# Reading a nanobody interface with UPF0102 protein DIT45_03595

The target is UPF0102 protein DIT45_03595, from a Candidatus Acetothermia bacterium: MNKGHRAGQWGEEIACEYLRNQGYEIVERNWHSRFGEVDIIAREGDTLVFVEVKVRTGSGFGGPEAALTARKRARITATARAYLSRVDADLPVRFDFVALIGEKVKLYRDAFQVEEPCSRGC

The starting binder is a 117-residue nanobody: EVQLVESGGGLVQPGGSLRLSCAASGGTSNYWRSGWFRQAPGKEREFVAAILVAIGLTAYADSVKGRFTISADNSKNTAYLQMNSLKPEDTAVYYCAKMDLSLNDDWGQGTLVTVSS

A model of the two together, with the target as the first chain:
Amino acid sequence: MNKGHRAGQWGEEIACEYLRNQGYEIVERNWHSRFGEVDIIAREGDTLVFVEVKVRTGSGFGGPEAALTARKRARITATARAYLSRVDADLPVRFDFVALIGEKVKLYRDAFQVEEPCSRGC
Amino acid sequence: EVQLVESGGGLVQPGGSLRLSCAASGGTSNYWRSGWFRQAPGKEREFVAAILVAIGLTAYADSVKGRFTISADNSKNTAYLQMNSLKPEDTAVYYCAKMDLSLNDDWGQGTLVTVSS
């Protein structure tokens, strides 16, 4: 019997319920753009939060820096910009990370920040 | 080695109830992480419920919220799925899994639930 997509769905369901218990309001799940995807979009107060979820078994987790590669951060960031444009929102934005490690859930608020390279007007 | 045995399936009328059990043998019952998935004929396996016993967190698929309840009894090394208000669309083979006992998640062989008049 193959596992199928159990770990992905499992982890996101647990993460959403954990975030709700922490006071987040879930807005979207698995939101996709042509630039990438984000696992969870939520609100914490006035802040729009883009959340990536990772499931690990055992003690080998190296923290959000190891789990959020530059490529992954770029995809999440591009997707966040696409989402903000679509909903015509001018809200504070934050990027969080949820890790399911062994028997624990860890929430990393502000797990990475977006650099704003000068690409015009310089 | 952990072995998982699902039980409690059967034929039930719409609106009825069943309680599924997932008994684990050959392992430890501490710090349960377990869940239930189901697969109807011709469909992909779908998530039903999960529990992280260590922090008391439960999660459910939207299609079963309010009708199904997952629980675990560490003293019996067993997880349960109480299914109430059953509907024909709940007909499926139900599988349990226990994530924290292997490098790969372990699956049971499944128990058939049929909801029909």

Numbering runs sequentially along each chain, without an antibody scheme. The site includes a helical stretch of the target carrying Trp10, Glu13, Ile14, Glu17 and Tyr18, and a patch around its Gly102, Glu103 and Val105. All structures and binding outcomes here are computer predictions, not measurements. Each mutant is built from and compared with the reference, the best design so far, and every replacement is in the binder.

## Tryptophan 32 to leucine, arginine 33 to methionine, serine 34 to aspartate, threonine 58 to arginine

In CDR1, Trp32 has no lasting contact, Arg33 hydrogen-bonds to the target's Gly102 backbone, and Ser34 grazes its Trp10. Thr58 in CDR2 brushes target Glu17. Do these replacements favour or disfavour binding?

They strongly favour predicted binding, and this mutant becomes the reference. The pose shifts: Leu32 meets target Gly102 and Glu103, Met33 lies against target Trp10, and binder Leu103 gains target Arg56 and Thr57. Added nonpolar packing may explain the gain, though no replacement can be credited alone.

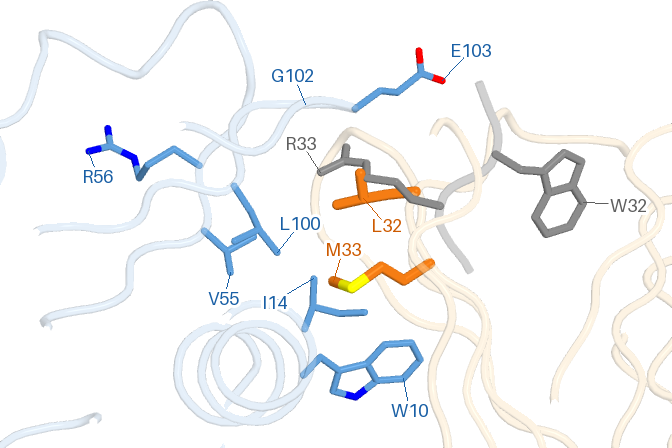
Arginine 33 to methionine and tryptophan 32 to leucine (old side chains gray, new orange), with target Trp10, Gly102 and Glu103 in blue. In every panel, a dashed line is a polar contact in that particular model; a bond that most other predictions lack is treated as absent in the text.

## Leucine 57 to histidine

Leu57 in CDR2 rests against target Glu17 and Tyr18. Does histidine make the nanobody bind better?

No, predicted binding is far worse, and no reliable pose emerges. The patch probably prefers an aliphatic side chain to a polar ring.

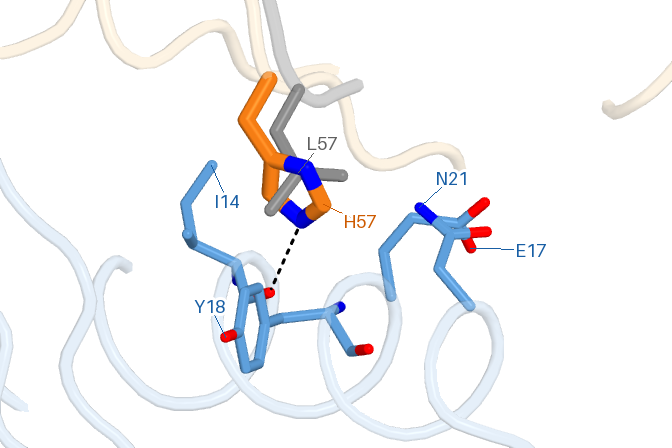
Leucine 57 to histidine, with target Ile14, Glu17 and Tyr18.

## Aspartate 34 to leucine, alanine 54 to tyrosine, alanine 97 to aspartate, methionine 99 to tryptophan

Asp34 grazes target Trp10, and Ala54 in CDR2 meets target Glu103. In CDR3, Ala97 and Met99 both contact that tryptophan, with Met99 also reaching target Ala7. How would the interaction change?

It would weaken, the prediction says. Asp97 forms a salt bridge with target Arg6 and Trp99 packs broadly, but the pose shifts, separating binder Leu52 from target Ile14 and binder Leu103 from target Val55 and Arg56. The new contacts seem not to repay those losses.

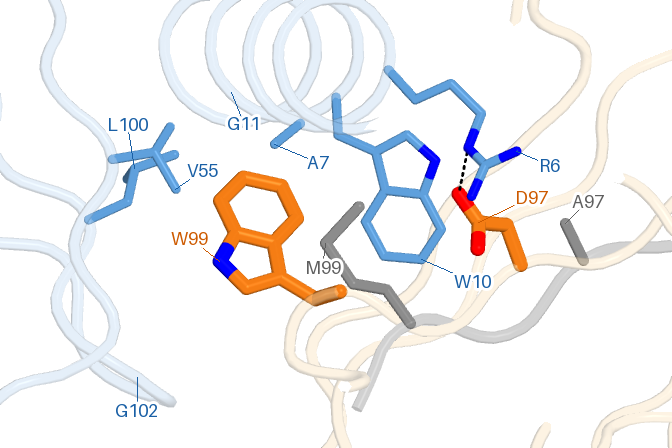
Methionine 99 to tryptophan and alanine 97 to aspartate, with target Arg6, Trp10 and Val55.

## Aspartate 34 to asparagine, leucine 57 to phenylalanine, serine 102 to aspartate, aspartate 105 to glycine

Asp34 skims the target's Trp10, and Leu57 covers its Glu17 and Tyr18. In CDR3, Ser102 brushes target Lys3 and Thr57, while Asp105 pairs with target Arg6. Is binding up, down or flat?

Predicted binding is far down, with no dependable pose. Another ring at 57 and the removal of a salt bridge are both suspects.

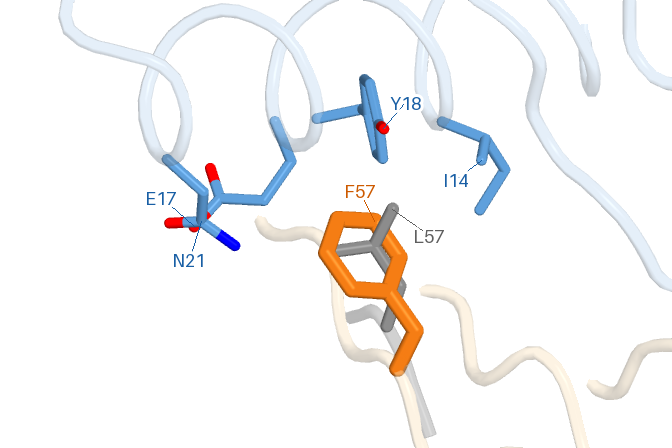
Leucine 57 to phenylalanine, with target Glu17 and Tyr18.

## Leucine 52 to alanine, methionine 99 to tyrosine, leucine 103 to aspartate, asparagine 104 to aspartate

Leu52 in CDR2 contacts target Ile14. In CDR3, Met99 meets the target's Ala7 and Trp10, Leu103 lies along its Val55, Arg56 and Thr57, and Asn104 hydrogen-bonds to its Lys3. Should this set go into affinity maturation?

No, it is predicted to undermine binding. Ala52 and Tyr99 keep the old partners, but Asp103 makes only glancing contact and Asp104 loses the hydrogen bond, so the aspartates may be responsible.

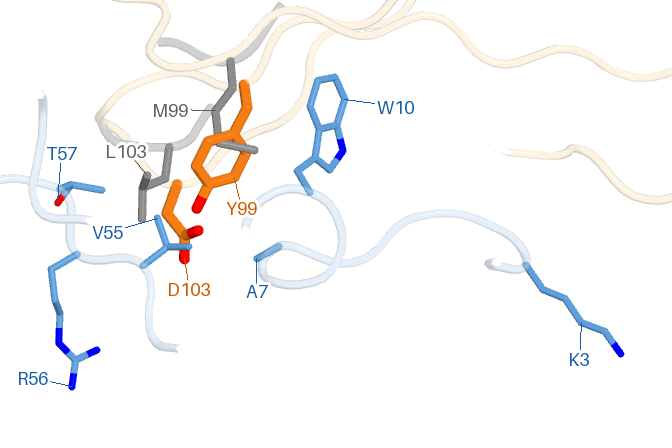
Methionine 99 to tyrosine and leucine 103 to aspartate, with target Trp10, Val55 and Thr57.

## Leucine 32 to aspartate, glycine 35 to arginine, leucine 52 to asparagine, isoleucine 55 to valine

Leu32 sits against the target's Gly102 and Glu103, and Leu52 against its Ile14. Gly35 in CDR1 just reaches target Trp10, and Ile55 in CDR2 skims target Glu103 and Val105. What happens to target engagement?

It is predicted to be much weaker, and the pose is unresolved. Arginine may crowd target Trp10, and aspartate may repel target Glu103.

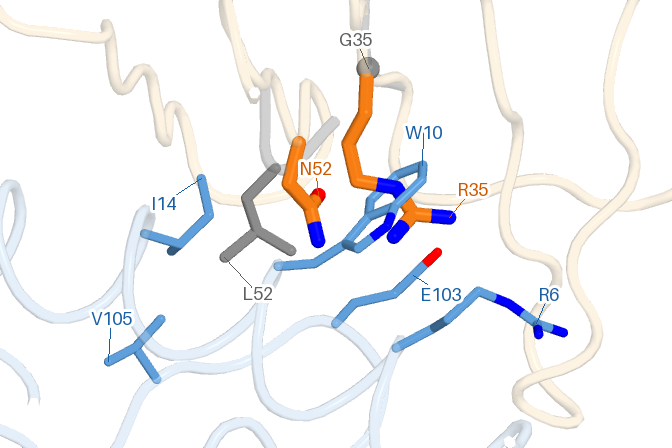
Glycine 35 to arginine and leucine 52 to asparagine, laid onto the reference pose, with target Trp10 and Ile14.

## Leucine 32 to phenylalanine, leucine 52 to arginine, alanine 59 to valine, asparagine 104 to arginine

Leu32 touches the target's Gly102 and Glu103, Leu52 its Ile14, and Asn104 its Lys3. Ala59 in CDR2 fits against target Glu13 and Ile14. Is binding favoured or disfavoured?

It is heavily disfavoured in the prediction, which yields no trustworthy pose. Every side chain grows, so crowding is plausible.

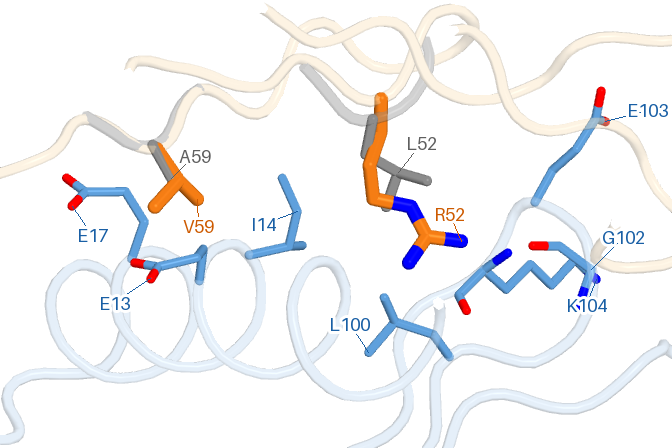
Leucine 52 to arginine and alanine 59 to valine, laid onto the reference pose, with target Glu13, Ile14 and Glu103.

## Leucine 101 to aspartate

Leu101 in CDR3 only brushes target Thr57 and Glu103. Does aspartate improve binding?

No, predicted binding stays about the same, and the reference stands. Asp101 still grazes target Thr57, suggesting a peripheral position that tolerates charge.

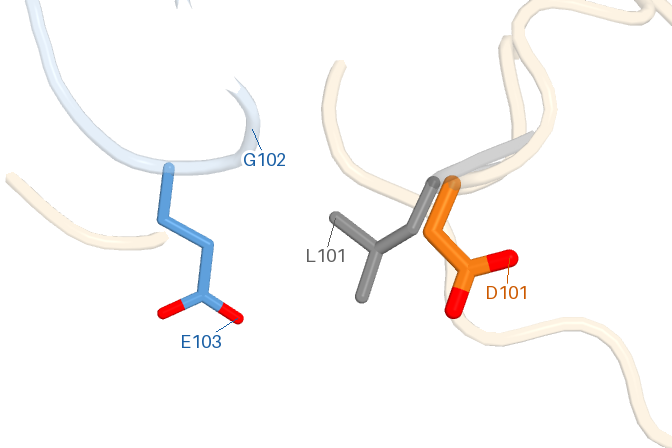
Leucine 101 to aspartate, with target Gly102 and Glu103.

## Isoleucine 51 to valine, alanine 97 to leucine, leucine 101 to isoleucine

Ile51 in CDR2 skims the target's Ile14, Ala97 abuts its Trp10, and Leu101 brushes its Thr57 and Glu103. How would these replacements alter the interaction?

They are predicted to weaken it. The contacts hardly change and do not explain why, although leucine may be too bulky at 97.

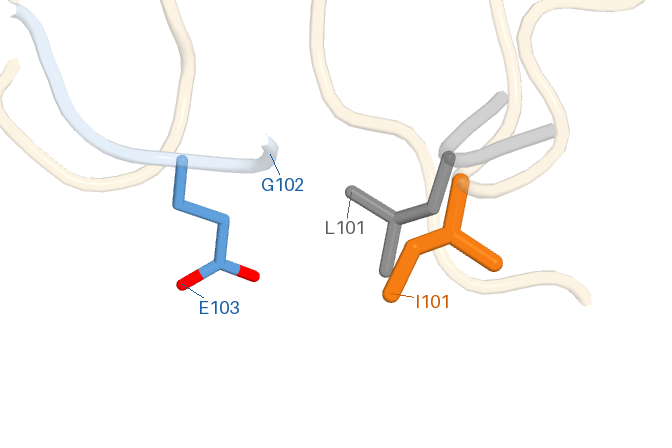
Leucine 101 to isoleucine, with target Gly102 and Glu103.

## Leucine 32 to histidine, alanine 59 to lysine, alanine 97 to histidine, leucine 103 to phenylalanine

Leu32 meets the target's Gly102 and Glu103, Ala59 its Glu13 and Ile14, Ala97 its Trp10, and Leu103 its Val55 through Thr57. Up, down or flat?

Computed binding goes sharply down, leaving no credible pose. The two alanines may occupy spaces too tight for larger residues, but neither is tested alone.

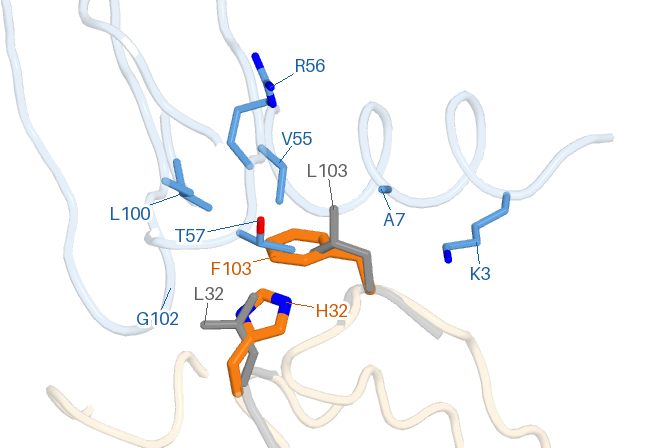
Leucine 103 to phenylalanine and leucine 32 to histidine, laid onto the reference pose, with target Val55, Arg56 and Gly102.

## Serine 102 to tryptophan

Binder Ser102 lightly touches target Lys3 and Thr57. Does tryptophan belong in an affinity-maturation round?

It is optional: predicted binding seems unaffected, and serine stays. Trp102 merely grazes target Thr57, so its ring probably finds little to cover.

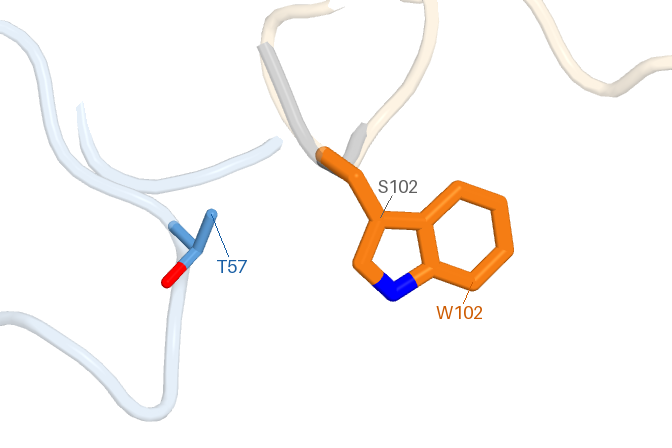
Serine 102 to tryptophan, with target Thr57.

## Isoleucine 51, alanine 54 and serine 102, each to proline

Ala54 rests on the target's Glu103, while Ile51 skims its Ile14 and Ser102 its Lys3 and Thr57. What follows for engagement?

Much weaker engagement is predicted, without a settled pose. Proline restricts the backbone and removes an amide hydrogen, so it could distort CDR2 or CDR3 even where side-chain contact is slight.

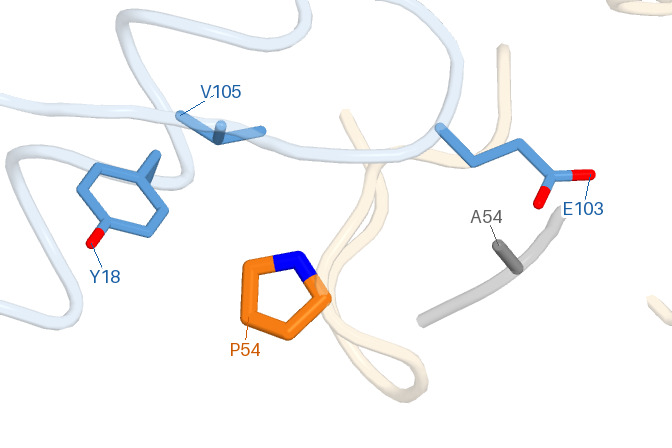
Alanine 54 to proline, laid onto the reference pose, with target Tyr18, Glu103 and Val105.

## Aspartate 34 to asparagine

Asp34 makes marginal contact with target Trp10. Does removing its charge favour or disfavour binding?

It is predicted to do neither, and aspartate stays. Asn34 makes the same light contact. The earlier loss in a mutant containing this replacement therefore probably stems from its companions at 57, 102 or 105.

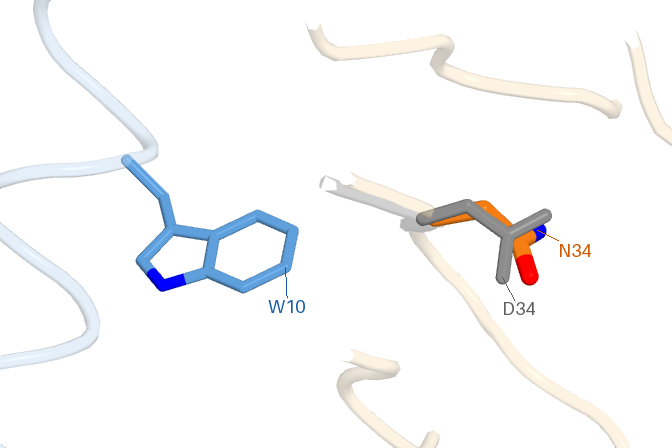
Aspartate 34 to asparagine, with target Trp10.

## Glycine 35 to serine

Gly35 also makes marginal contact with target Trp10. Does serine give a better binder?

No, modelled binding is far worse, and the pose becomes uncertain. There may be no room for a side chain, or the backbone may need glycine's flexibility. Either would fit the earlier mutant with arginine here.

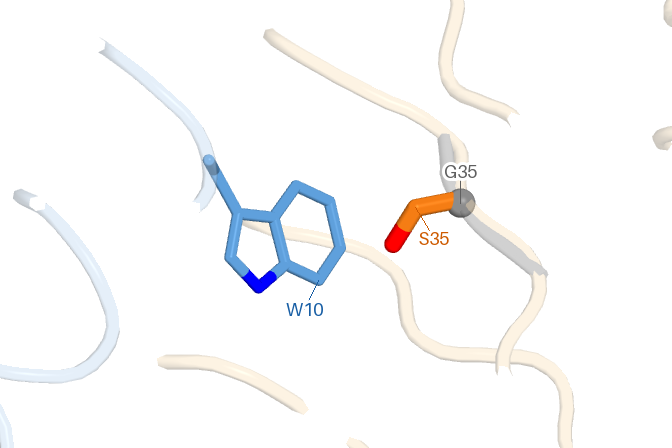
Glycine 35 to serine, laid onto the reference pose, with target Trp10.

## Methionine 99 to arginine

Met99 lies against target Ala7 and Trp10. How would arginine change the interaction?

It is predicted to strengthen it, giving a new reference. Arg99 keeps the packing against target Trp10 and hydrogen-bonds to the target's Ala7 backbone. Binder Phe47 and Ala50 also gain contact with that tryptophan, although binder Asp105 loses its salt bridge. A long chain with a polar tip seems to serve both packing and bonding.

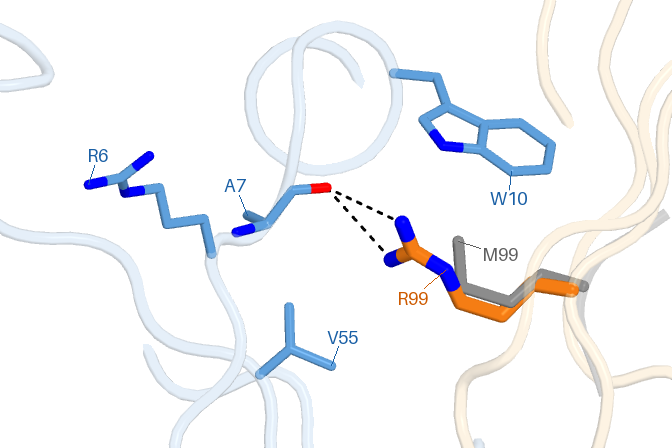
Methionine 99 to arginine, with target Arg6, Ala7 and Trp10.

## Leucine 52 to asparagine

Leu52 still leans on target Ile14. With asparagine, does binding rise, fall or hold?

Predicted binding falls. Asn52 retains the contact, but a short polar amide is probably a poorer partner for isoleucine. Binder Phe47 also loses target Gln9.

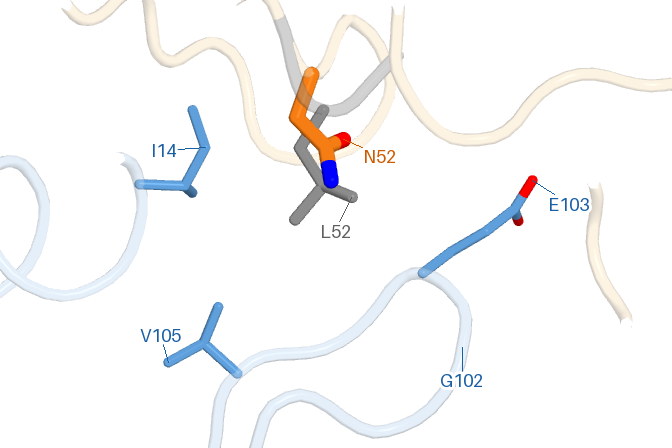
Leucine 52 to asparagine, with target Ile14 and Val105.

## Leucine 52 to lysine, isoleucine 55 to valine, leucine 101 to serine

Leu52 contacts the target's Ile14, Ile55 skims its Glu103 and Val105, and Leu101 grazes its Thr57. Should affinity maturation take these up?

Yes, they are predicted to boost binding, and all three are kept. Lys52 holds the target's Ile14, reaches its Glu103 and Val105, and hydrogen-bonds to its Gly102 backbone. Val55 and Ser101 remain peripheral. Lysine's reach, which alanine and asparagine lack, is a plausible reason, but it is not isolated, and the long arginine appears here only in a mutant that fares far worse.

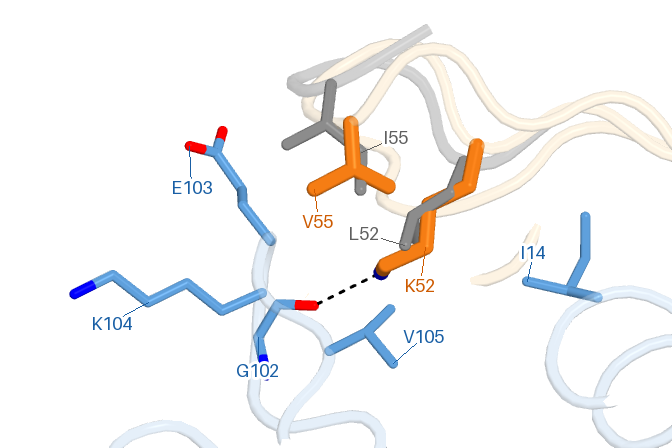
Leucine 52 to lysine and isoleucine 55 to valine, with target Ile14, Gly102, Glu103 and Val105.

## What the target asks of a binder

This last mutant is the best overall, with a confidently modelled interface and far better predicted binding than the start: EVQLVESGGGLVQPGGSLRLSCAASGGTSNYLMDGWFRQAPGKEREFVAAIKVAVGLRAYADSVKGRFTISADNSKNTAYLQMNSLKPEDTAVYYCAKRDSSLNDDWGQGTLVTVSS

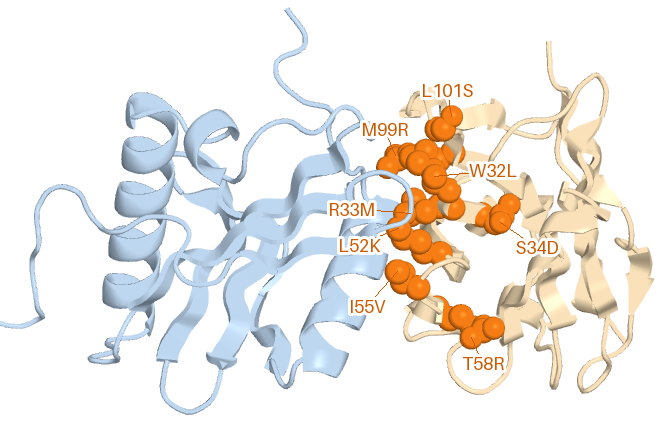
The final complex, with the target pale blue, the binder pale orange and side chains that differ from the start as orange spheres.

The predictions favour surrounding target Trp10 with binder Met33, framework Phe37 and Phe47, and small Ala50 and Ala97, while keeping glycine at 35. They favour retaining Leu57 and Ala59 along the target helix, Leu32 against target Gly102 and Glu103, and Leu103 against target Val55 through Thr57. Binder Arg99 and, less certainly, Lys52 suggest a shared principle: pack with a long stem and hydrogen-bond to the target backbone.

Binder positions 34, 101 and 102 tolerate the single replacements tried. The predictions argue directly against serine at 35, histidine at 57 and asparagine at 52. From combined replacements only, they also caution against larger residues at 59 and 97, aspartates at 103 and 104, and prolines in the binding loops.